# Mutating an antibody Fv against a DUF1127 protein

The target, a DUF1127 domain-containing protein from Sulfitobacter sp. SK012: MAYYNETASWTHSISSRAAAFFDAISLRYRQNRAYNTTLNELAVLNSRELSDLGLHRSELRNVASEAAAKVK

The starting Fv: VH: EVKLVESEGGLVQPGSSMKFSCTASGFSIIKYGMAWVRQVPGKGLEWVANILSIIGLTDYLDSLKSRFIISRDNAKNILYLQMSSLKSEDTATYYCARSPSEDGLGYWGQGTTLTVSS VL: DIVMTQSQKFMSTSVGDRVSVTCKASQNNEKYIAWYQQKPGQSPKALIYSISNRYSGVPDRFTGSGSGTDFTLTINNVQSEDLAYFCQQKHFLRWTFGGGTKLEIK

Backbone model:
Amino acid sequence: MAYYNETASWTHSISSRAAAFFDAISLRYRQNRAYNTTLNELAVLNSRELSDLGLHRSELRNVASEAAAKVK
Amino acid sequence: EVKLVESEGGLVQPGSSMKFSCTASGFSIIKYGMAWVRQVPGKGLEWVANILSIIGLTDYLDSLKSRFIISRDNAKNILYLQMSSLKSEDTATYYCARSPSEDGLGYWGQGTTLTVSS
Amino acid sequence: DIVMTQSQKFMSTSVGDRVSVTCKASQNNEKYIAWYQQKPGQSPKALIYSISNRYSGVPDRFTGSGSGTDFTLTINNVQSEDLAYFCQQKHFLRWTFGGGTKLEIK
Repeated sequence: MAYYNETASWTHSISSRAAAFFDAISLRYRQNRAYNTTLNELAVLNSRELSDLGLHRSELRNVASEAAAKVK
Repeated sequence: EVKLVESEGGLVQPGSSMKFSCTASGFSIIKYGMAWVRQVPGKGLEWVANILSIIGLTDYLDSLKSRFIISRDNAKNILYLQMSSLKSEDTATYYCARSPSEDGLGYWGQGTTLTVSS
Repeated sequence: DIVMTQSQKFMSTSVGDRVSVTCKASQNNEKYIAWYQQKPGQSPKALIYSISNRYSGVPDRFTGSGSGTDFTLTINNVQSEDLAYFCQQKHFLRWTFGGGTKLEIK
């Protein structure tokens, strides 16, 4: 049986790409979940409650985006 | 009466860890943005970290985020700052602060002093 | 990140004077500009939020103004205490303070 580096590199490259693809999908799911959770929890607050948190209603989507971006 | 009381400060050696607590009374920290701010004697104010207690979302001064952790216990109404790998430049008075709101005054604790020295 | 610059570290003045403390932001963030006062040996006290709005209980001798990247705290009828004044901006959860301006009362 003859193997050579091209064949082993090819199969390794496919396996590495599949793992990276799954990791990327998983990350996007967790980030999207963090975005929606943050937005939903903050959106039900009135302007006084948001002000007490140091937030304005116009910032909520940006805050949710930052929460999502911090997910690893 | 709104009150913020930081735990006792201390003298530690470089490389050590330290944890400050801040006990809040007269309001519930879950409803507010909470922060740590520090000040080297004779110098200006430096923001360390902030937490939205309701959702646990945090942010930090970039140079500190690998070593400092802000957290809270909403049931006990306590804010925390865990500091690790301390350096001499971390020597400062640390203030616990409630984010100011449109209808309320910003409240600060009296401060607690950390000294990092050999 | 936004940098807040207070170019004058010290300002000499007298009781009763009018002084202007300036602050420059590296980027426009007019919505979230605040001013703080700190007395010697005390923690900071909030004076102004959103450029020009006084917090409850703050005397009207403190006036905030500015636009774009240039902001000013005007203090009328300066009192007899040595006081420091700091500008601050916030961008979501992040806070940035100016270096502070200390009034030296003659």

The site combines helical residues (including Glu41, Asp52, Leu53, Glu59, Glu66 and Lys70) with a loop carrying Gly54, Leu55 and His56. Binder residues are labelled VH or VL and numbered sequentially along each chain; unlabelled residues belong to the target.

Every structure and binding effect here is computed, not measured. Each step mutates the parent, meaning the best design so far, and is compared with it.

## Step 1: VH isoleucine 55 to valine, VH aspartate 59 to serine, VL lysine 90 to alanine

Should this trio be a priority when choosing binders to make?

Result: No, predicted binding falls, and the parent stays. In the parent, VH Ile55 packs against Glu41, VH Asp59 forms a salt bridge with Lys70 despite nearby Glu66, and VL Lys90 hydrogen-bonds to the Gly54 backbone. All three side chains shrink, and no reliable pose emerges to show which matters.

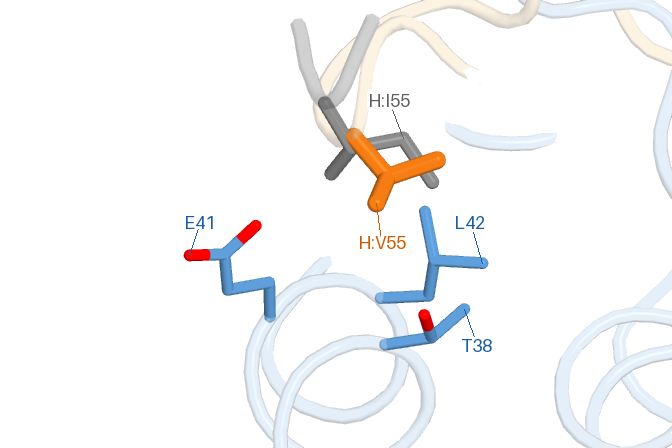
VH isoleucine 55 to valine near Thr38, Glu41 and Leu42, overlaid on the parent's pose, with the old side chain gray, the new orange and target residues blue. Dashes in these pictures mark polar contacts in a single prediction; some don't hold up in repeat predictions, and the text doesn't count them.

## Step 2: VH lysine 31 to glutamate, VH serine 101 to isoleucine

Do these mutations tighten or loosen binding?

Result: They loosen it, by prediction, and are dropped. VH Lys31 only grazes Glu49, Asp52 and Leu53, while VH Ser101, in CDR-H3, packs against Ser51 and Asp52 and hydrogen-bonds to the latter. The variant's pose is uncertain, but glutamate might repel those acids, and isoleucine cannot supply that bond.

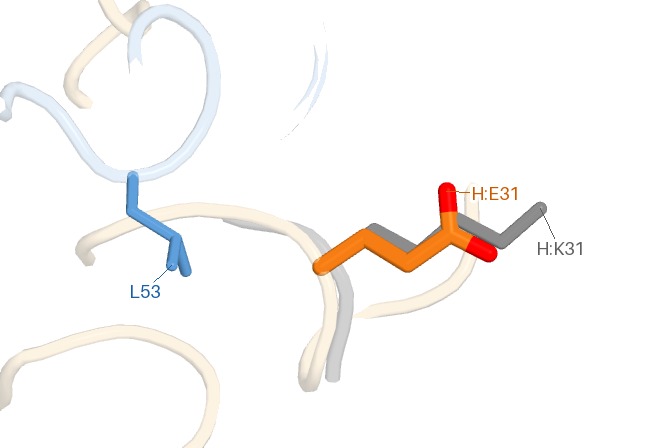
VH lysine 31 to glutamate near Leu53, overlaid on the parent's pose.

## Step 3: VH serine 101 to aspartate, VL phenylalanine 92 to methionine

Should we expect a boost in binding?

Result: No, expect a decline; the parent stands. Aspartate would put a negative charge beside Asp52, and flexible methionine replaces a CDR-L3 ring resting on Glu59, Asn62 and Val63. With no dependable pose, either could be responsible.

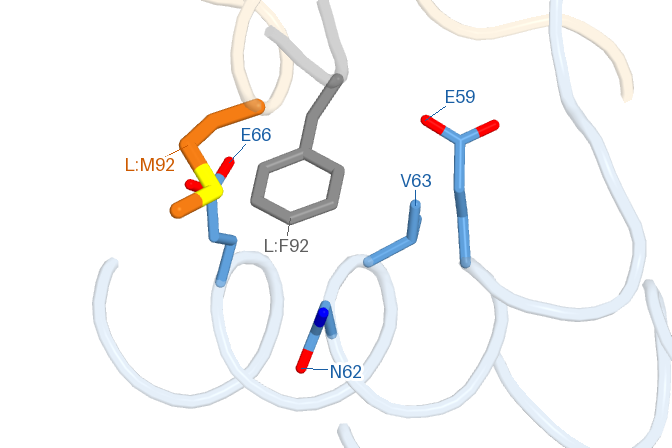
VL phenylalanine 92 to methionine near Glu59, Asn62, Val63 and Glu66, overlaid on the parent's pose.

## Step 4: VH isoleucine 54 to valine, VH serine 101 to aspartate

Does this pair make a better or a worse binder?

Result: A worse one, as modelled, so it is set aside. Valine offers less hydrophobic surface than VH Ile54, which packs against Leu53, and aspartate again risks repelling Asp52. The pose is unresolved, so both explanations are inferences.

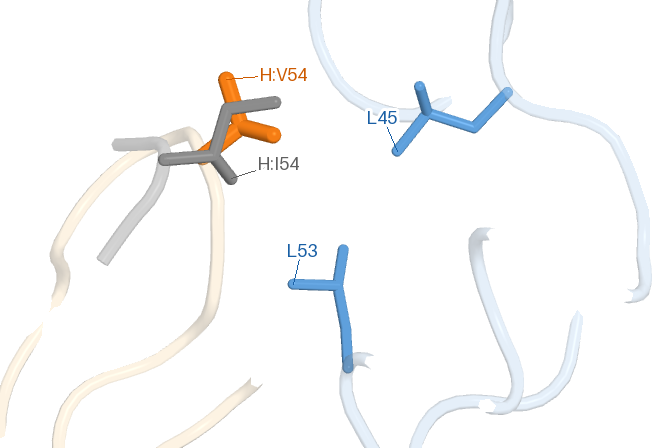
VH isoleucine 54 to valine near Leu45 and Leu53, overlaid on the parent's pose.

## Step 5: VH leucine 52 to isoleucine

Is this mutation beneficial for engaging the target?

Result: Yes, it is predicted to help, and the variant becomes the parent. In CDR-H2, leucine packs against Leu53; isoleucine reaches Leu55 as well, suggesting that its branching better fits this hydrophobic patch. VH Leu57 also gains Glu66, although the VH Ile55 contact with Glu41 and the VH Asp59 bridge to Lys70 are lost.

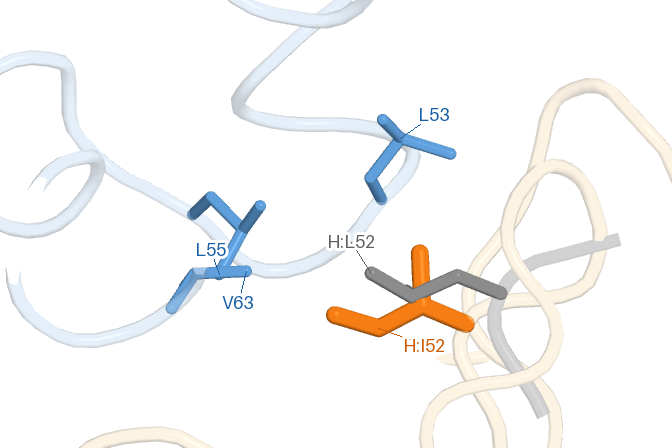
VH leucine 52 to isoleucine near Leu53, Leu55 and Val63.

## Step 6: VH tyrosine 32 to lysine, VH leucine 57 to threonine

Does this variant gain or lose affinity?

Result: It loses a great deal of predicted affinity and is discarded. VH Tyr32 lies against Asp52, and VH Leu57 against Glu66, Ala67 and Lys70. Replacing them with polar side chains plausibly weakens both patches, though the variant cannot be placed reliably.

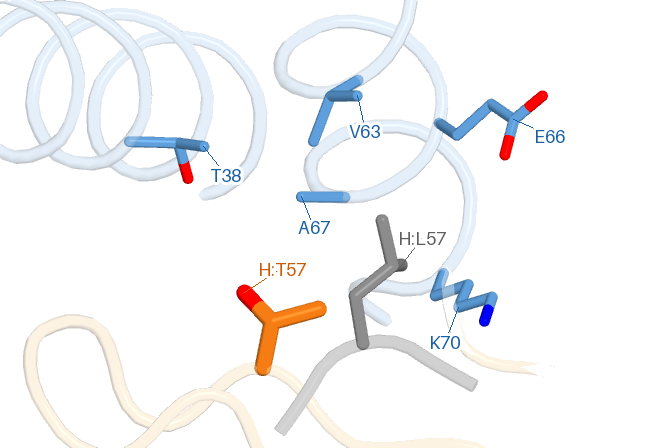
VH leucine 57 to threonine near Val63, Glu66, Ala67 and Lys70.

## Step 7: VH isoleucine 30 to phenylalanine, VH serine 101 to threonine

Does this pair deserve priority?

Result: No, computed binding falls, and the parent remains. VH position 30 only brushes Leu53 with either side chain. VH Thr101 still packs against Ser51 and Asp52 but loses the hydrogen bond, perhaps because its extra methyl turns the hydroxyl away. That loss is a likely, though not isolated, cause.

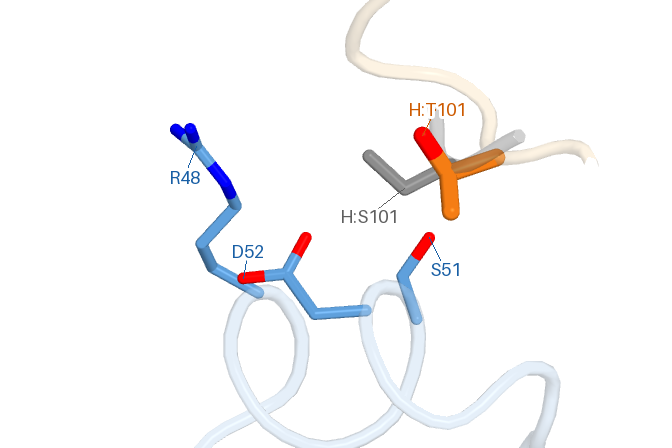
VH serine 101 to threonine near Arg48, Ser51 and Asp52.

## Step 8: VH leucine 57 to lysine, VH proline 100 to threonine, VH aspartate 103 to proline

Is binding tightened or loosened?

Result: Greatly loosened, the prediction says, so none is kept. Lysine brings positive charge to the leucine's place near Lys70. VH Pro100 hardly meets Ser51, but VH Asp103 forms a salt bridge with Arg48 that proline cannot. Moving a proline may also reshape CDR-H3; no trustworthy pose is available to check.

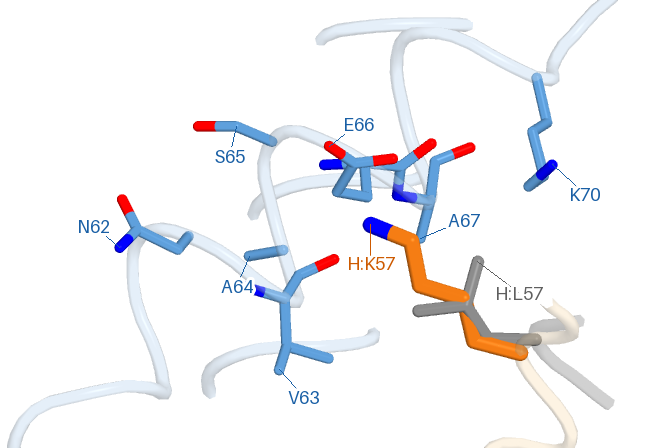
VH leucine 57 to lysine near Glu66, Ala67 and Lys70, overlaid on the parent's pose.

## Step 9: VH glycine 33 to valine, VL phenylalanine 92 to tyrosine

Are these mutations likely to boost binding?

Result: No, expect a steep decline; the parent is unchanged. VH Gly33, in CDR-H1, makes a backbone-to-backbone hydrogen bond with Asp52, which valine's branching close to the main chain might disturb. Tyrosine adds a hydroxyl to the ring lying on Glu59 and Asn62. The uncertain pose leaves the cause open.

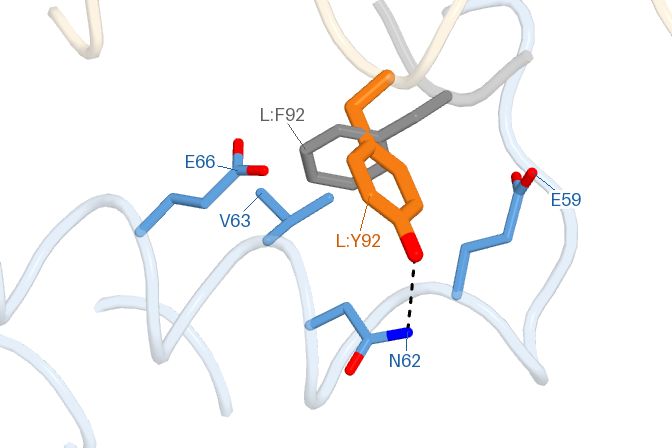
VL phenylalanine 92 to tyrosine near Glu59, Asn62, Val63 and Glu66.

## Step 10: VH isoleucine 52 to serine, VH leucine 57 to glutamine, VH aspartate 103 to glutamate

Is the outcome a better or a worse binder?

Result: A far worse one by prediction, with no settled pose, and it is dropped. Serine and glutamine probably sacrifice hydrophobic packing, the former on Leu53 and Leu55, the latter around Ala67. Glutamate keeps the charge that pairs with Arg48 but lengthens its reach.

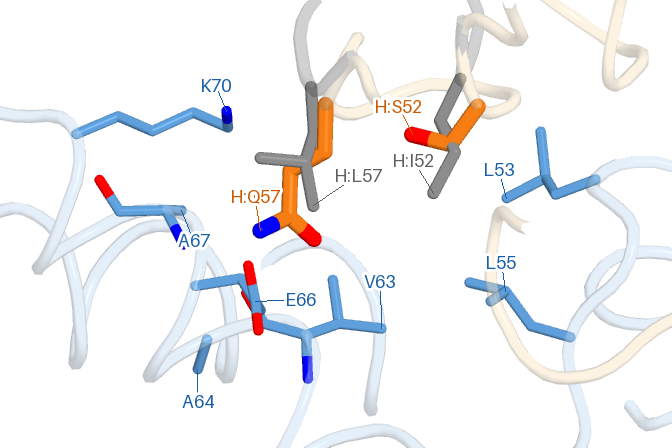
VH isoleucine 52 to serine and leucine 57 to glutamine near Leu53, Leu55 and Ala67, overlaid on the parent's pose.

## Step 11: VH serine 101 to tyrosine, VL lysine 31 to glutamine, VL lysine 90 to threonine

Can this trio be regarded as beneficial?

Result: No, it is modelled as highly detrimental and goes no further. Tyrosine may be too bulky beside Ser51 and Asp52. VL Lys31 packs against His56, and VL Lys90 against Gly54, whose backbone it hydrogen-bonds. Removing both charges could hurt near so many acids, but no credible pose confirms this.

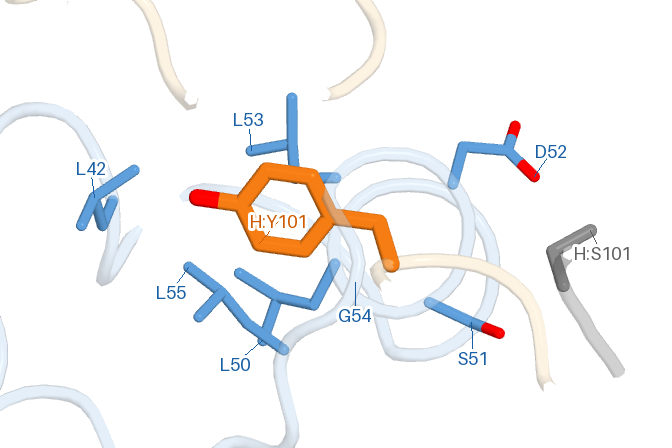
VH serine 101 to tyrosine near Ser51, Asp52 and Leu53, overlaid on the parent's pose.

## Step 12: VH isoleucine 54 to valine, VH leucine 57 to glycine

Is affinity gained or lost?

Result: Predicted affinity drops sharply, so the parent holds. Valine trims the side chain touching Leu53, and glycine removes the one spanning Glu66, Ala67 and Lys70. The pose is indeterminate, but lost CDR-H2 packing is a reasonable explanation.

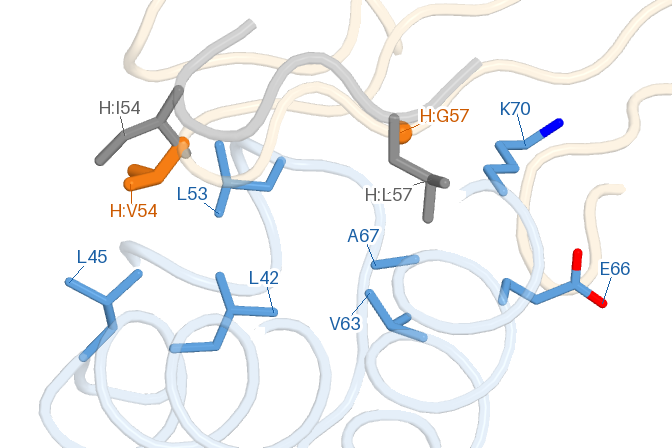
VH isoleucine 54 to valine and leucine 57 to glycine near Leu53 and Ala67, overlaid on the parent's pose.

## Step 13: VH tyrosine 32 to phenylalanine, VH glycine 33 to glutamine

Should these mutations be prioritized?

Result: Yes, predicted binding rises, and both are carried forward. VH Phe32 packs against Asp52 as tyrosine did. VH Gln33 keeps the backbone bond to Asp52, packs against Leu53 and hydrogen-bonds to its backbone. Unlike valine, glutamine is slender near the main chain and has a polar tip, which may suit this spot, though neither mutation is tested alone.

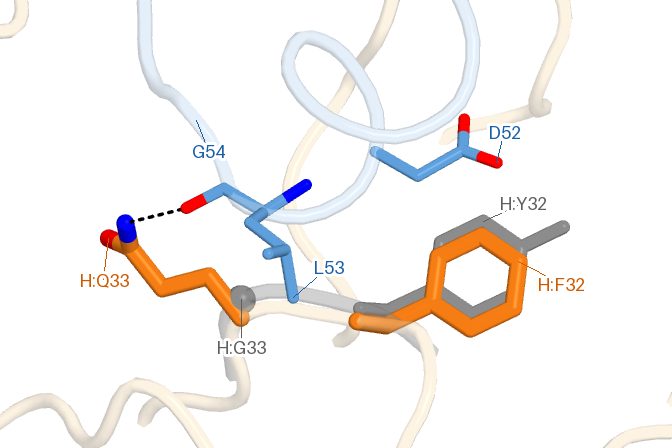
VH tyrosine 32 to phenylalanine and glycine 33 to glutamine near Asp52, Leu53 and Gly54.

## Step 14: VH glutamate 102 to arginine

Does this charge reversal tighten or loosen binding?

Result: Seemingly neither, as computed, and the parent keeps glutamate. Both side chains merely skim Ser51, so charge here appears to matter little in this parent.

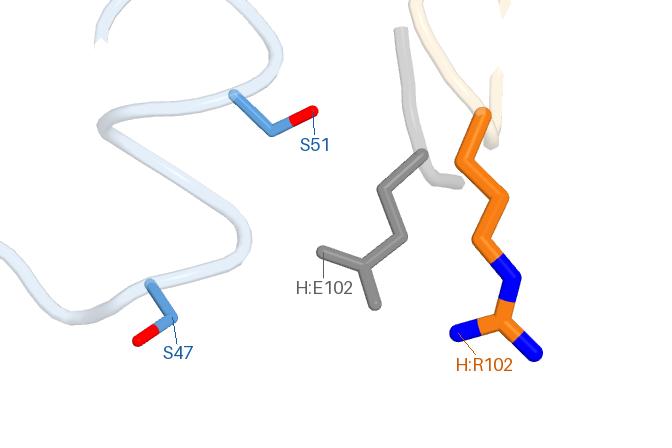
VH glutamate 102 to arginine near Ser47 and Ser51.

## Step 15: VH threonine 58 to isoleucine, VL phenylalanine 92 to tyrosine

Should we expect stronger binding?

Result: No, expect a decline; neither is adopted. VL Tyr92 extends packing from Asn62 to Glu59, Val63 and Glu66, and hydrogen-bonds to Asn62. VH Ile55 regains Glu41, VH Asp59 regains Lys70 and VL Tyr32 packs on Glu59. However, VH position 58 loses its backbone bond to Lys70, and VH Leu57 loses Glu66. These contacts do not readily explain the decline.

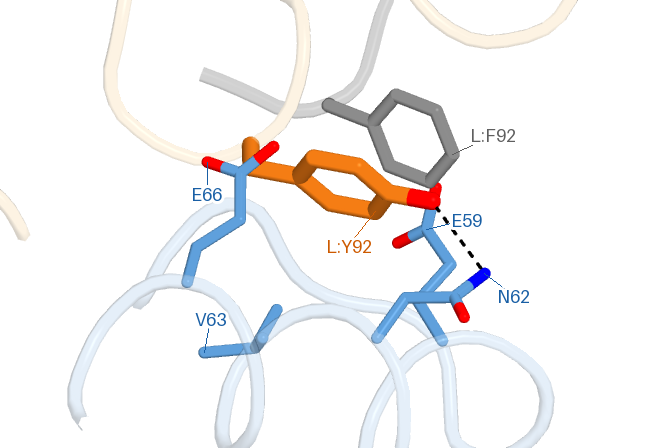
VL phenylalanine 92 to tyrosine near Glu59, Asn62, Val63 and Glu66.

## Step 16: VH isoleucine 54 to leucine, VL phenylalanine 92 to leucine

Do these leucines make a better or a worse binder?

Result: A better one, as modelled, and it becomes the parent. VH Leu54 preserves the packing on Leu53. VL Leu92 touches Glu59 as well as Asn62, and VL Tyr32 also settles against Glu59. A compact, branched side chain may fit this helix better than a ring, but the pair shares the credit.

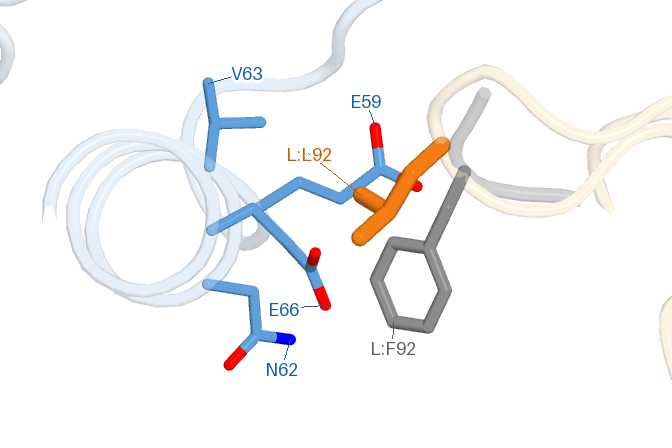
VL phenylalanine 92 to leucine near Glu59, Asn62, Val63 and Glu66.

## Step 17: VH threonine 58 to serine, VH proline 100 to alanine, VL histidine 91 to tyrosine

Do these mutations benefit engagement of the target?

Result: Yes, a benefit is predicted, and all three are kept. VH Ser58 loses the backbone bond to Lys70, VH Ala100 loses proline's faint touch on Ser51, and VL position 91 has no steady contact before or after.

The effect therefore seems indirect, perhaps through loop shape. VH Ser99 now hydrogen-bonds to the Asp52 backbone, VH Glu102 packs against Leu55, and VL Lys90 forms a salt bridge with Glu59. Meanwhile, VH Gln33 loses its Asp52 bond, and both it and VH Ile52 stop packing against Leu53.

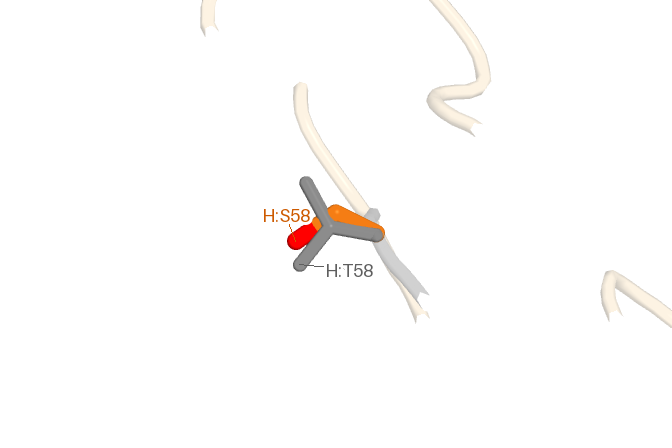
VH threonine 58 to serine, with no target residue close enough to draw.

## Step 18: VL lysine 90 to glutamate

Does this variant gain or lose affinity?

Result: It loses heavily in predicted affinity, and the parent stays. VL Lys90 both hydrogen-bonds to the Gly54 backbone and pairs with Glu59. Glutamate can do neither in the same way and probably repels Glu59; no convincing pose emerges.

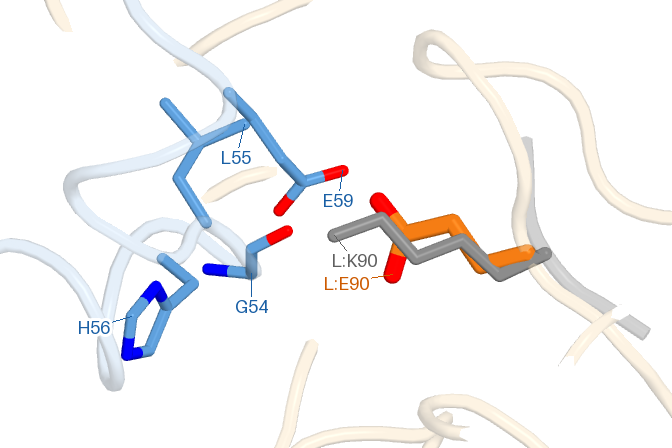
VL lysine 90 to glutamate near Gly54, Leu55, His56 and Glu59, overlaid on the parent's pose.

## What this target wants

The best design comes from step 17, with a confidently modelled interface and far better predicted binding than the start: VH: EVKLVESEGGLVQPGSSMKFSCTASGFSIIKFQMAWVRQVPGKGLEWVANIISLIGLSDYLDSLKSRFIISRDNAKNILYLQMSSLKSEDTATYYCARSASEDGLGYWGQGTTLTVSS VL: DIVMTQSQKFMSTSVGDRVSVTCKASQNNEKYIAWYQQKPGQSPKALIYSISNRYSGVPDRFTGSGSGTDFTLTINNVQSEDLAYFCQQKYLLRWTFGGGTKLEIK

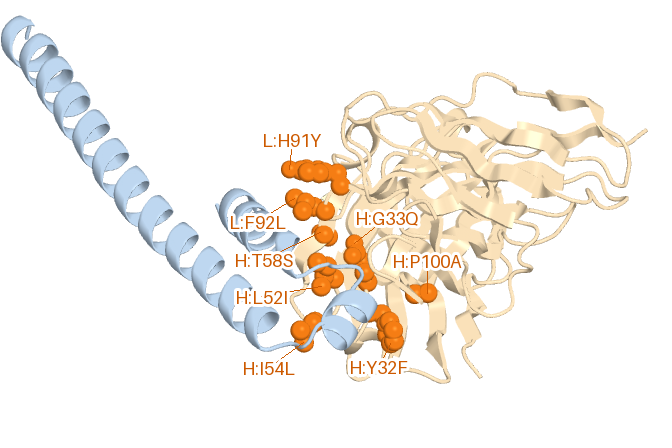
The final complex, with the target pale blue, the binder pale orange and side chains that differ from the start as orange spheres.

The predictions favor a hydrophobic CDR-H2: VH Ile52 on Leu55, VH Leu54 on Leu53, VH Ile55 on Glu41 and Leu42, and VH Leu57 on Glu66, Ala67 and Lys70. They also favor a ring, VH Phe32, against Asp52, and compact VL Leu92 against Glu59, Asn62 and Glu66.

Polar side chains grip the target's backbone: VH Ser99 at Asp52, VH Gln33 at Leu53 and VL Lys90 at Gly54. Salt bridges join VL Lys90 to Glu59 and VH Asp59 to Lys70.

The clearest thing to avoid is a negative charge at VL position 90. The predictions also disfavor replacing VH Leu57 or VH Ser101, valine at VH position 33 or 54, and tyrosine at VL position 92, though these mutations are only ever tested alongside others.